# Fitting a helical minibinder to a bacterial cyclase

The site on this bacterial cyclase poses a problem of mixed chemistry. Alanine, proline, leucine and methionine offer nonpolar surface, but among them lie acidic side chains and backbone groups that are costly to take out of water. A binder must cover the first kind of surface while accommodating the second.

Target sequence: MPRIVITHAVQDVDRWLWGKTERPAGLPGATEVTDLVALDGSRHAAVMFDIDDLEAFKALLSSVPPEMAAQAESHGVIMPMTVYVEA

Starting binder, 69 residues: SRKEFKKLILLLLFYGRKNPEARRLARRARRVLRGGMDEEAVREVFRFAYRIFPDNPYMMRYLREWYPQ

Modelled complex:
């Protein structure tokens, strides 16, 4: 079950953290969803989770619903996102 | 295809956070996936998805691409 890390800038760290309870529902197929903030206090953040179907997740990323993008924006996410998968 | 059906399940789960019909359809689709993706059962899942999302441009574009074939 590969682990995923997504990193990106945020408009505001508190706004990102306020999205904590909503974020797992916006990541279908993900478990163990963990929010991360930059250790140095800068406006960079990450989310980490396990995905049970990498193929389906990659297909979703190739064309995300506008509502999914809107949720990220509501949490203050600034594009682009960088996506890492466990090697 | 199996890949696209799996993507549909993720889409249904996403929309199911605010739409009980979509959540119920996601559960049905998971059962269809586990059951070997019987052609008629897969078709029924897509037919229900069309009913749930007639005014969602993203979903309609996706559904038209993969159903009917």
């Amino acid at each position: 079950m590969p682990r995923i890390v997504i990193t990106h800038a945020v408009q505001d760290v508190d706004r990102w953290l306020w999205g904590k309870t909503e974020r797992p529902a916006g990541l279908p197929g993900a478990t163990e969803v963990t929010d991360l903030v930059a250790l140095d206090g800068s406006r960079h953040a990450a989310v980490m989770f396990d995905i049970d179907d990498l193929e389906a997740f990659k297909a979703l990323l190739s064309s995300v619903p506008p509502e999914m993008a809107a949720q990220a924006e509501s949490h203050g996410v600034i594009m682009p996102m960088t996506v890492y998968v466990e090697a | 295809s199996r890949k696209e059906f799996k993507k549909l399940i993720l889409l249904l789960l996403f929309y199911g956070r605010k739409n009980p019909e979509a959540r119920r359809l996601a559960r049905r689709a998971r059962r269809v996936l586990r059951g070997g993706m019987d052609e008629e059962a897969v078709r029924e899942v897509f037919r229900f998805a069309y009913r749930i999302f007639p005014d969602n441009p993203y979903m309609m574009r996706y559904l038209r691409e993969w159903y009917p074939q």

The binder meets the target mainly through helix 1, joined by Tyr58 of helix 4. Every effect described here is judged from a predicted interface, so structures and outcomes alike are computed, not measured. Each design makes one mutation in the reference, the best design so far, and replaces it only by ranking higher.

## Design 1: L10I

The first change to the binder is L10I, in helix 1, where Leu10 rests against target Pro28, Ala56 and Leu60. The predicted outcome for binding is a steep decline. The variant cannot be placed reliably, so its contacts are unknown. Isoleucine is just as nonpolar, which suggests that its branch beside the backbone fits poorly here.

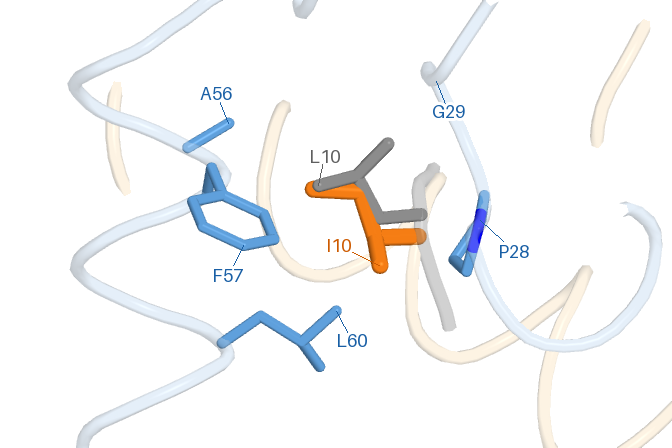
L10I laid onto the earlier pose, with the old side chain gray, the new one orange and target residues, including Pro28, Ala56 and Leu60, blue. Throughout, dashed lines are the polar contacts of just the one model drawn; some don't hold up in repeat predictions, and the text doesn't count them.

## Design 2: Y15W

Under evaluation next is Y15W. Binder Tyr15, in helix 1, lies against target Pro65 and Glu67 and hydrogen-bonds to the latter. The result is predicted to bind more loosely than the reference. Tryptophan preserves both the packing and the hydrogen bond, so the contacts do not explain the loss.

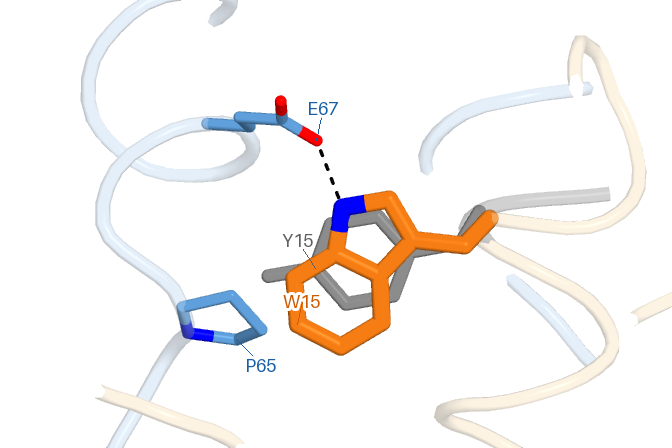
Y15W beside target Pro65 and Glu67.

## Design 3: R17M

R17M replaces a helix 1 arginine that touches target Ala25. The computed verdict is strongly detrimental. No dependable binding arrangement emerges. One possibility is that the positive charge of arginine suits this acidic target in a way that neutral methionine cannot.

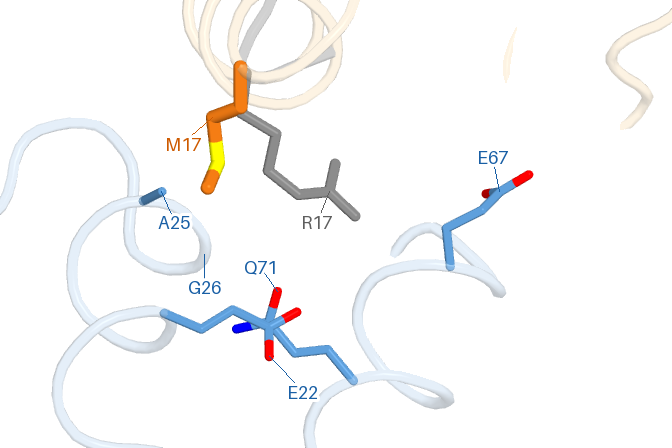
R17M laid onto the earlier pose, near target Glu22, Ala25 and Glu67.

## Design 4: K3L

The mutation K3L falls early in helix 1, where Lys3 leans on target Glu55 and Ala59. The predicted outcome is an improvement, and K3L is carried forward. Leu3 touches only Glu55, so added contact is not the explanation. The lysine forms no salt bridge, and leucine may simply be cheaper to remove from water.

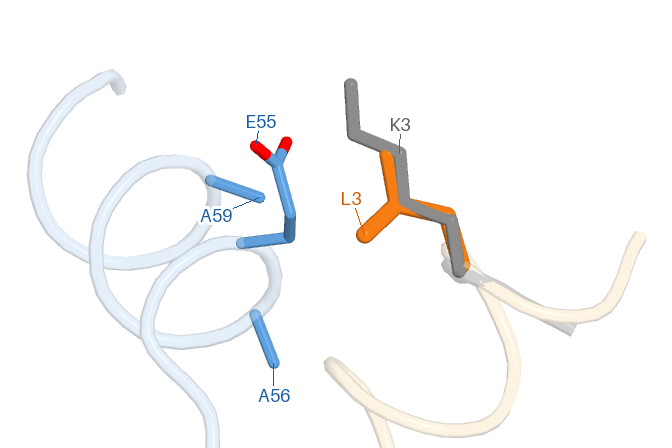
K3L with target Glu55, Ala56 and Ala59.

## Design 5: K6Y

K6Y is tested at a helix 1 lysine that forms a salt bridge with target Asp53. The variant is expected to bind far more loosely than the reference. Its position on the target is uncertain. Loss of the charge pair is a likely cause, perhaps compounded by the bulky ring.

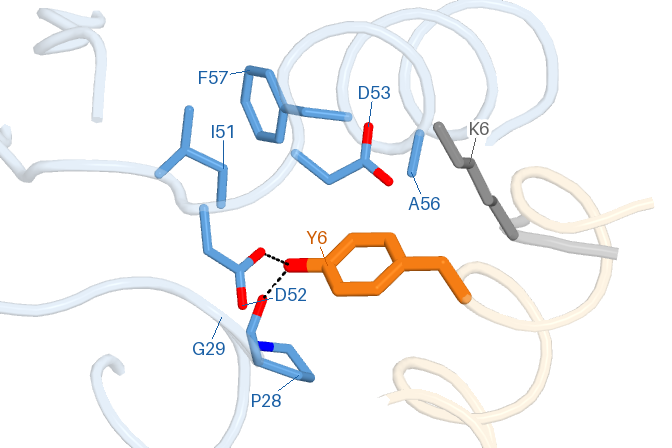
K6Y among target Pro28, Asp52, Asp53 and Ala56.

## Design 6: K6L

K6L puts leucine in place of the same lysine, the partner of target Asp53. The modelled verdict is detrimental. Leu6 only grazes target Asp53 and Ala56, although binder Leu3 now reaches Ala56. Leucine costs less than tyrosine, but such light packing apparently cannot replace the salt bridge.

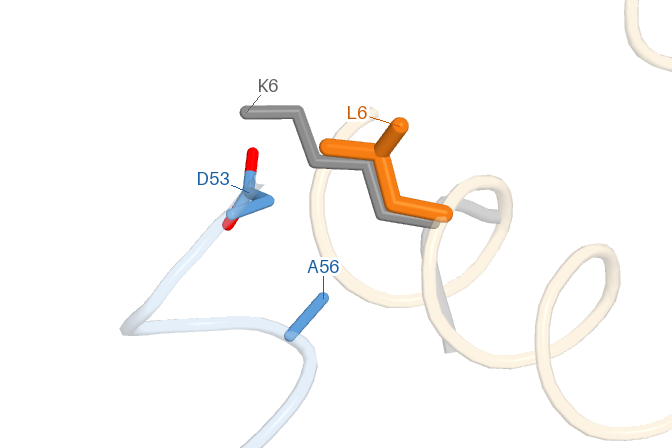
K6L beside target Asp53 and Ala56.

## Design 7: Y58F

In helix 4, Y58F removes a hydroxyl group. Binder Tyr58 hydrogen-bonds to the backbone of target Ser63 and lies along Ser63, Val64, Pro65 and Pro66. Predicted binding is essentially unchanged, and the reference keeps tyrosine. Phe58 covers the same residues without the hydrogen bond, which implies that the ring does most of the work.

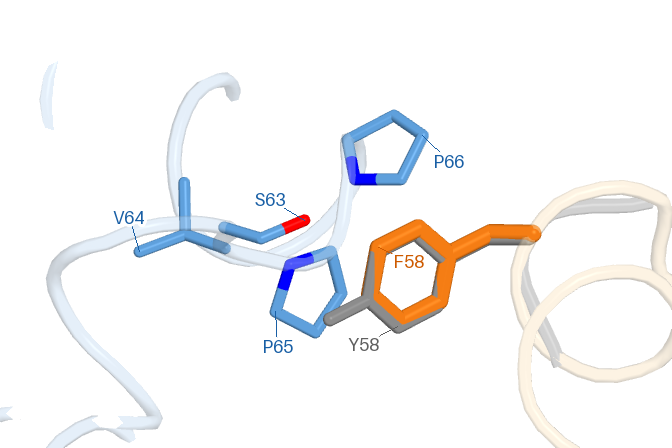
Y58F with target Ser63, Val64, Pro65 and Pro66.

## Design 8: Y15K

Here the mutation is Y15K, which removes the ring that covers target Pro65 and the hydroxyl that bonds to Glu67. A far looser binder is predicted. Lys15 forms a salt bridge with Glu67 but leaves Pro65. Binder Lys7 also loses its hydrogen bond to target Ala59, while binder Phe14 and Tyr58 lose target Pro65 and Val64, respectively. The new charge pair seems a poor trade for aromatic packing.

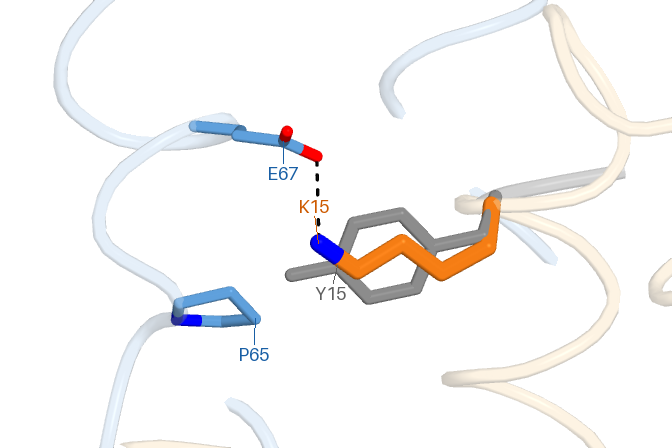
Y15K beside target Pro65 and Glu67.

## Design 9: F14Q

F14Q replaces a helix 1 phenylalanine that spans target Gly26, Pro28, Pro65, Glu67 and Met68. The computed verdict is severely detrimental. The variant finds no trustworthy placement. A flexible, polar amide probably cannot stand in for a flat, nonpolar face that bridges separate stretches of the target chain.

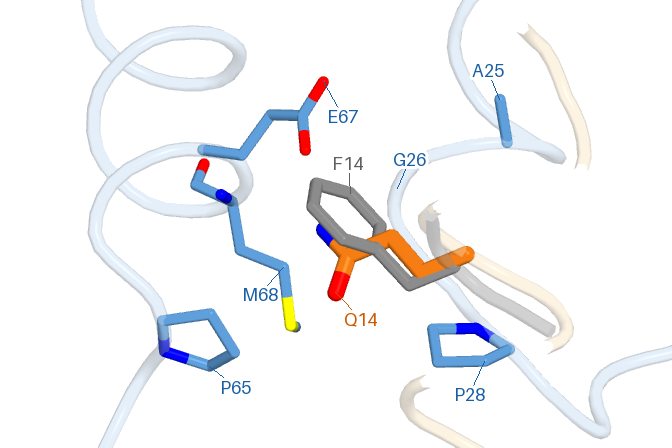
F14Q among target Gly26, Pro28, Pro65, Glu67 and Met68.

## Design 10: Y58I

The binder next receives Y58I, exchanging the ring that lies along target Ser63 to Pro66 for a branched aliphatic group. Predicted binding declines sharply. The complex is too uncertain to read contacts from, but comparison with Y58F suggests that nonpolar character is insufficient without the reach and flatness of a ring.

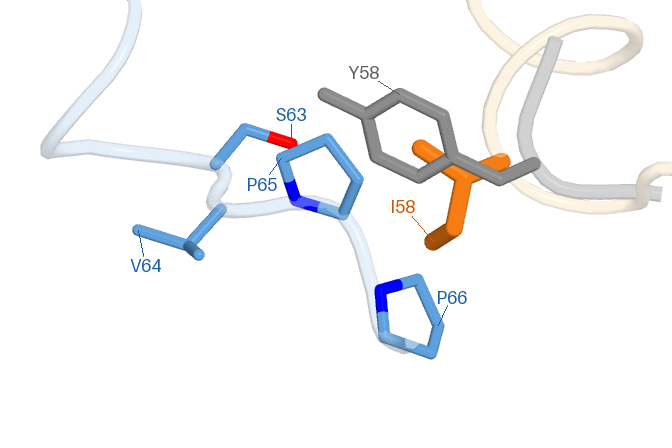
Y58I with target Ser63 through Pro66.

## Design 11: K7V

K7V is evaluated in helix 1, where Lys7 touches target Ala59 and Leu60 and hydrogen-bonds to the Ala59 backbone. The result is predicted to bind more tightly and becomes the reference. Val7 gives up those contacts and settles on target Ala56, as does binder Leu3. A compact nonpolar group may cover this alanine without the cost of confining a long, charged chain.

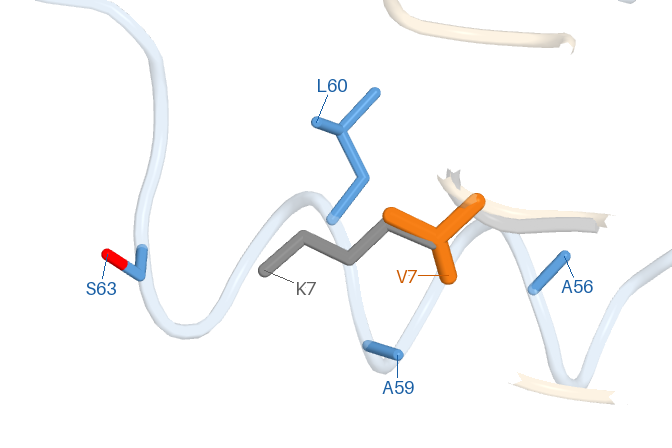
K7V near target Ala56, Ala59, Leu60 and Ser63.

## Design 12: N56I

N56I alters a binder loop, where Asn56 only brushes target Glu67. The modelled verdict is strongly detrimental. Ile56 makes no lasting target contact. Binder Phe14 and Tyr15 lose target Pro65, binder Tyr58 loses its hydrogen bond, and binder Asp55 approaches the like-charged target Glu67. New contacts from binder Met59 to target Pro65 and binder Leu63 to target Ala59 do not compensate. Asparagine may shape the loop so that the interface stays aligned.

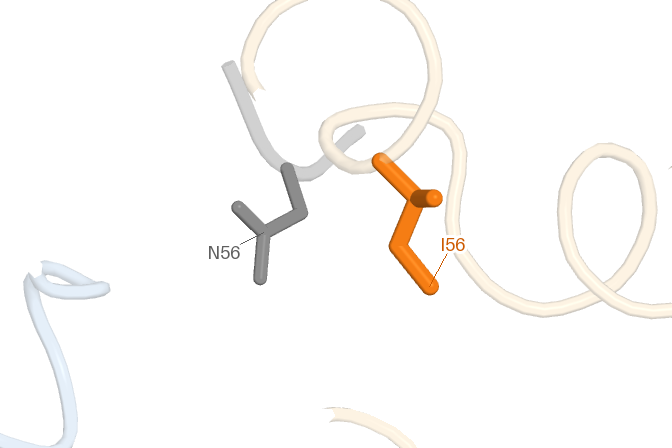
N56I with the old binder laid onto the new pose and no target residue near enough to draw.

## Design 13: L3Y

L3Y enlarges binder Leu3, which now rests on target Glu55 and Ala56. The predicted outcome is a large decline. Tyr3 leaves both and touches target Ala59 instead. The ring is plausibly too large to sit where leucine does.

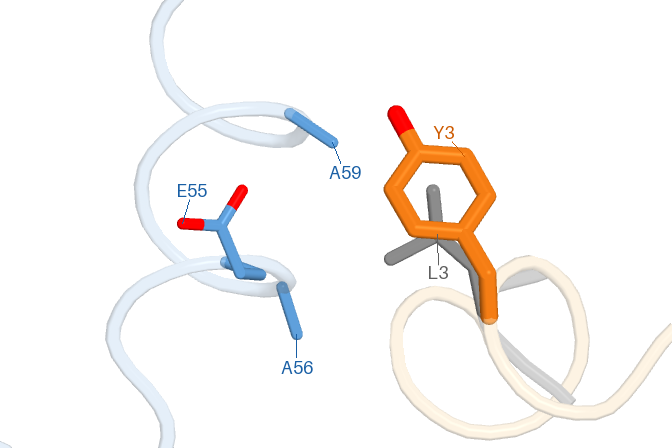
L3Y with target Glu55, Ala56 and Ala59.

## Design 14: L10S

L10S shortens the binder leucine that contacts target Pro28, Ala56 and Leu60. The variant is modelled as a looser binder than the reference. Ser10 retains only Pro28, which binder Leu13 now touches too. Lost nonpolar contact probably accounts for the decline. The penalty is milder than that of L10I against its earlier reference, so a small side chain may be easier to accommodate than an ill-shaped one.

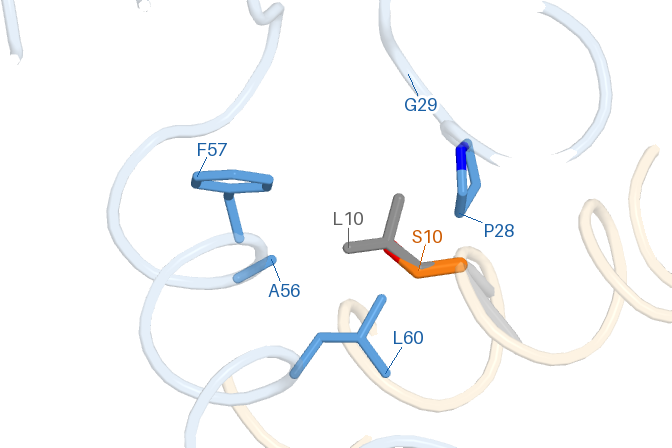
L10S among target Pro28, Ala56, Phe57 and Leu60.

## Design 15: Y58V

Y58V substitutes valine for the tyrosine that covers target Ser63 to Pro66. The computed verdict is heavily detrimental. Val58 reaches only Pro65 and Pro66. Binder Tyr62 takes up hydrogen bonding to target Ser63, but binder Phe14 and Tyr15 slip off Pro65. A ring at position 58 therefore seems to help seat the other aromatic residues as well.

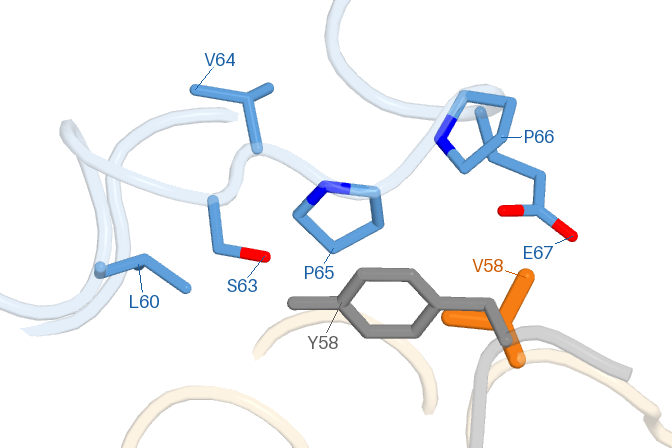
Y58V with target Leu60 and Ser63 through Glu67.

## Design 16: E4P

The change E4P is made near the start of helix 1, where Glu4 has no persistent target contact. Predicted binding improves, and the mutation is kept. Pro4 makes no lasting contact either, but binder Leu3 now adds target Ala59. The effect is presumably indirect: proline is often tolerated in a helix's first turn and may adjust it, while removing a negative charge could ease repulsion from the acidic target.

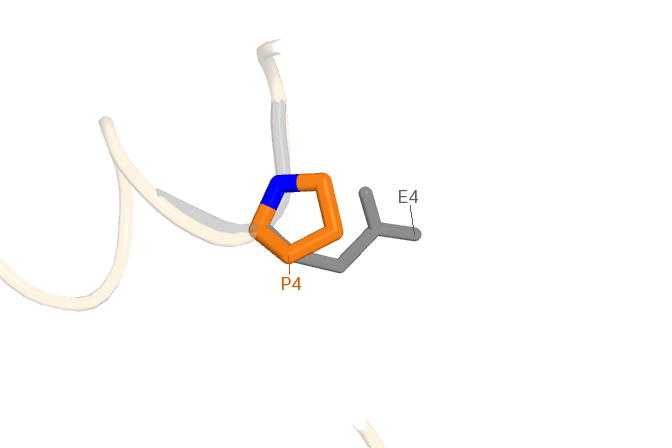
E4P, with no target residue near enough to draw.

## Design 17: K6F

K6F is assessed at binder Lys6, which lies against target Asp53 and pairs with its charge. The result is expected to bind far more loosely, and the reference stands. Phe6 still touches Asp53, but the salt bridge is gone and the binder shifts on the target. Covering a carboxylate with an uncharged ring is probably costly, consistent with K6Y.

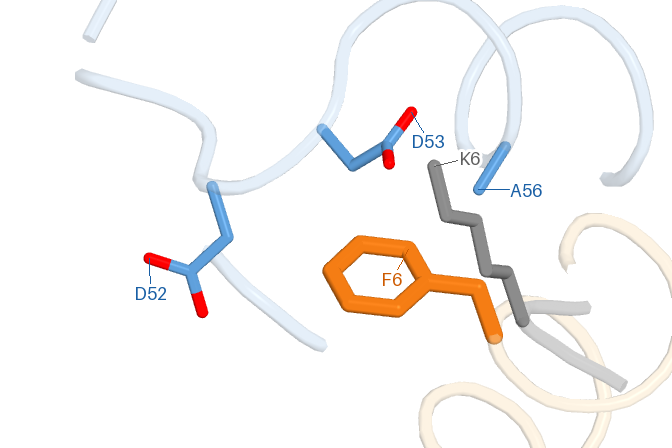
K6F beside target Asp52, Asp53 and Ala56.

## What this target wants from a binder

The best design is Design 16, which carries K3L, E4P and K7V. It ranks far above the start in predicted binding, and its interface is modelled with confidence.

Final sequence: SRLPFKVLILLLLFYGRKNPEARRLARRARRVLRGGMDEEAVREVFRFAYRIFPDNPYMMRYLREWYPQ

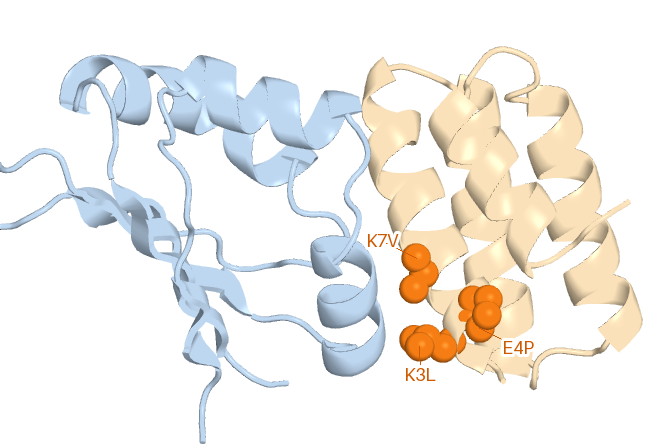
The final complex, with the target pale blue, the binder pale orange and the side chains changed by K3L, E4P and K7V as orange spheres.

The predictions favor aromatic rings around target Pro65: phenylalanine at binder position 14, tyrosine at 15, and either at 58. Beside them, binder Leu10 covers target Pro28, Ala56 and Leu60. Binder Leu11 also packs here, although it is never varied.

Positive charge is favored selectively. Binder Lys6 pairs with target Asp53, and arginine outranks methionine at position 17. At binder positions 3 and 7, which face the target's alanine-bearing helix, leucine and valine respectively outrank lysine. Away from close contact, the predictions prefer proline to glutamate at position 4 and asparagine to isoleucine at 56.

The same predictions argue against rings at binder positions 3 and 6, loss of the charge at 6, isoleucine or serine at 10, glutamine at 14, tryptophan or lysine at 15, and short branched side chains at 58.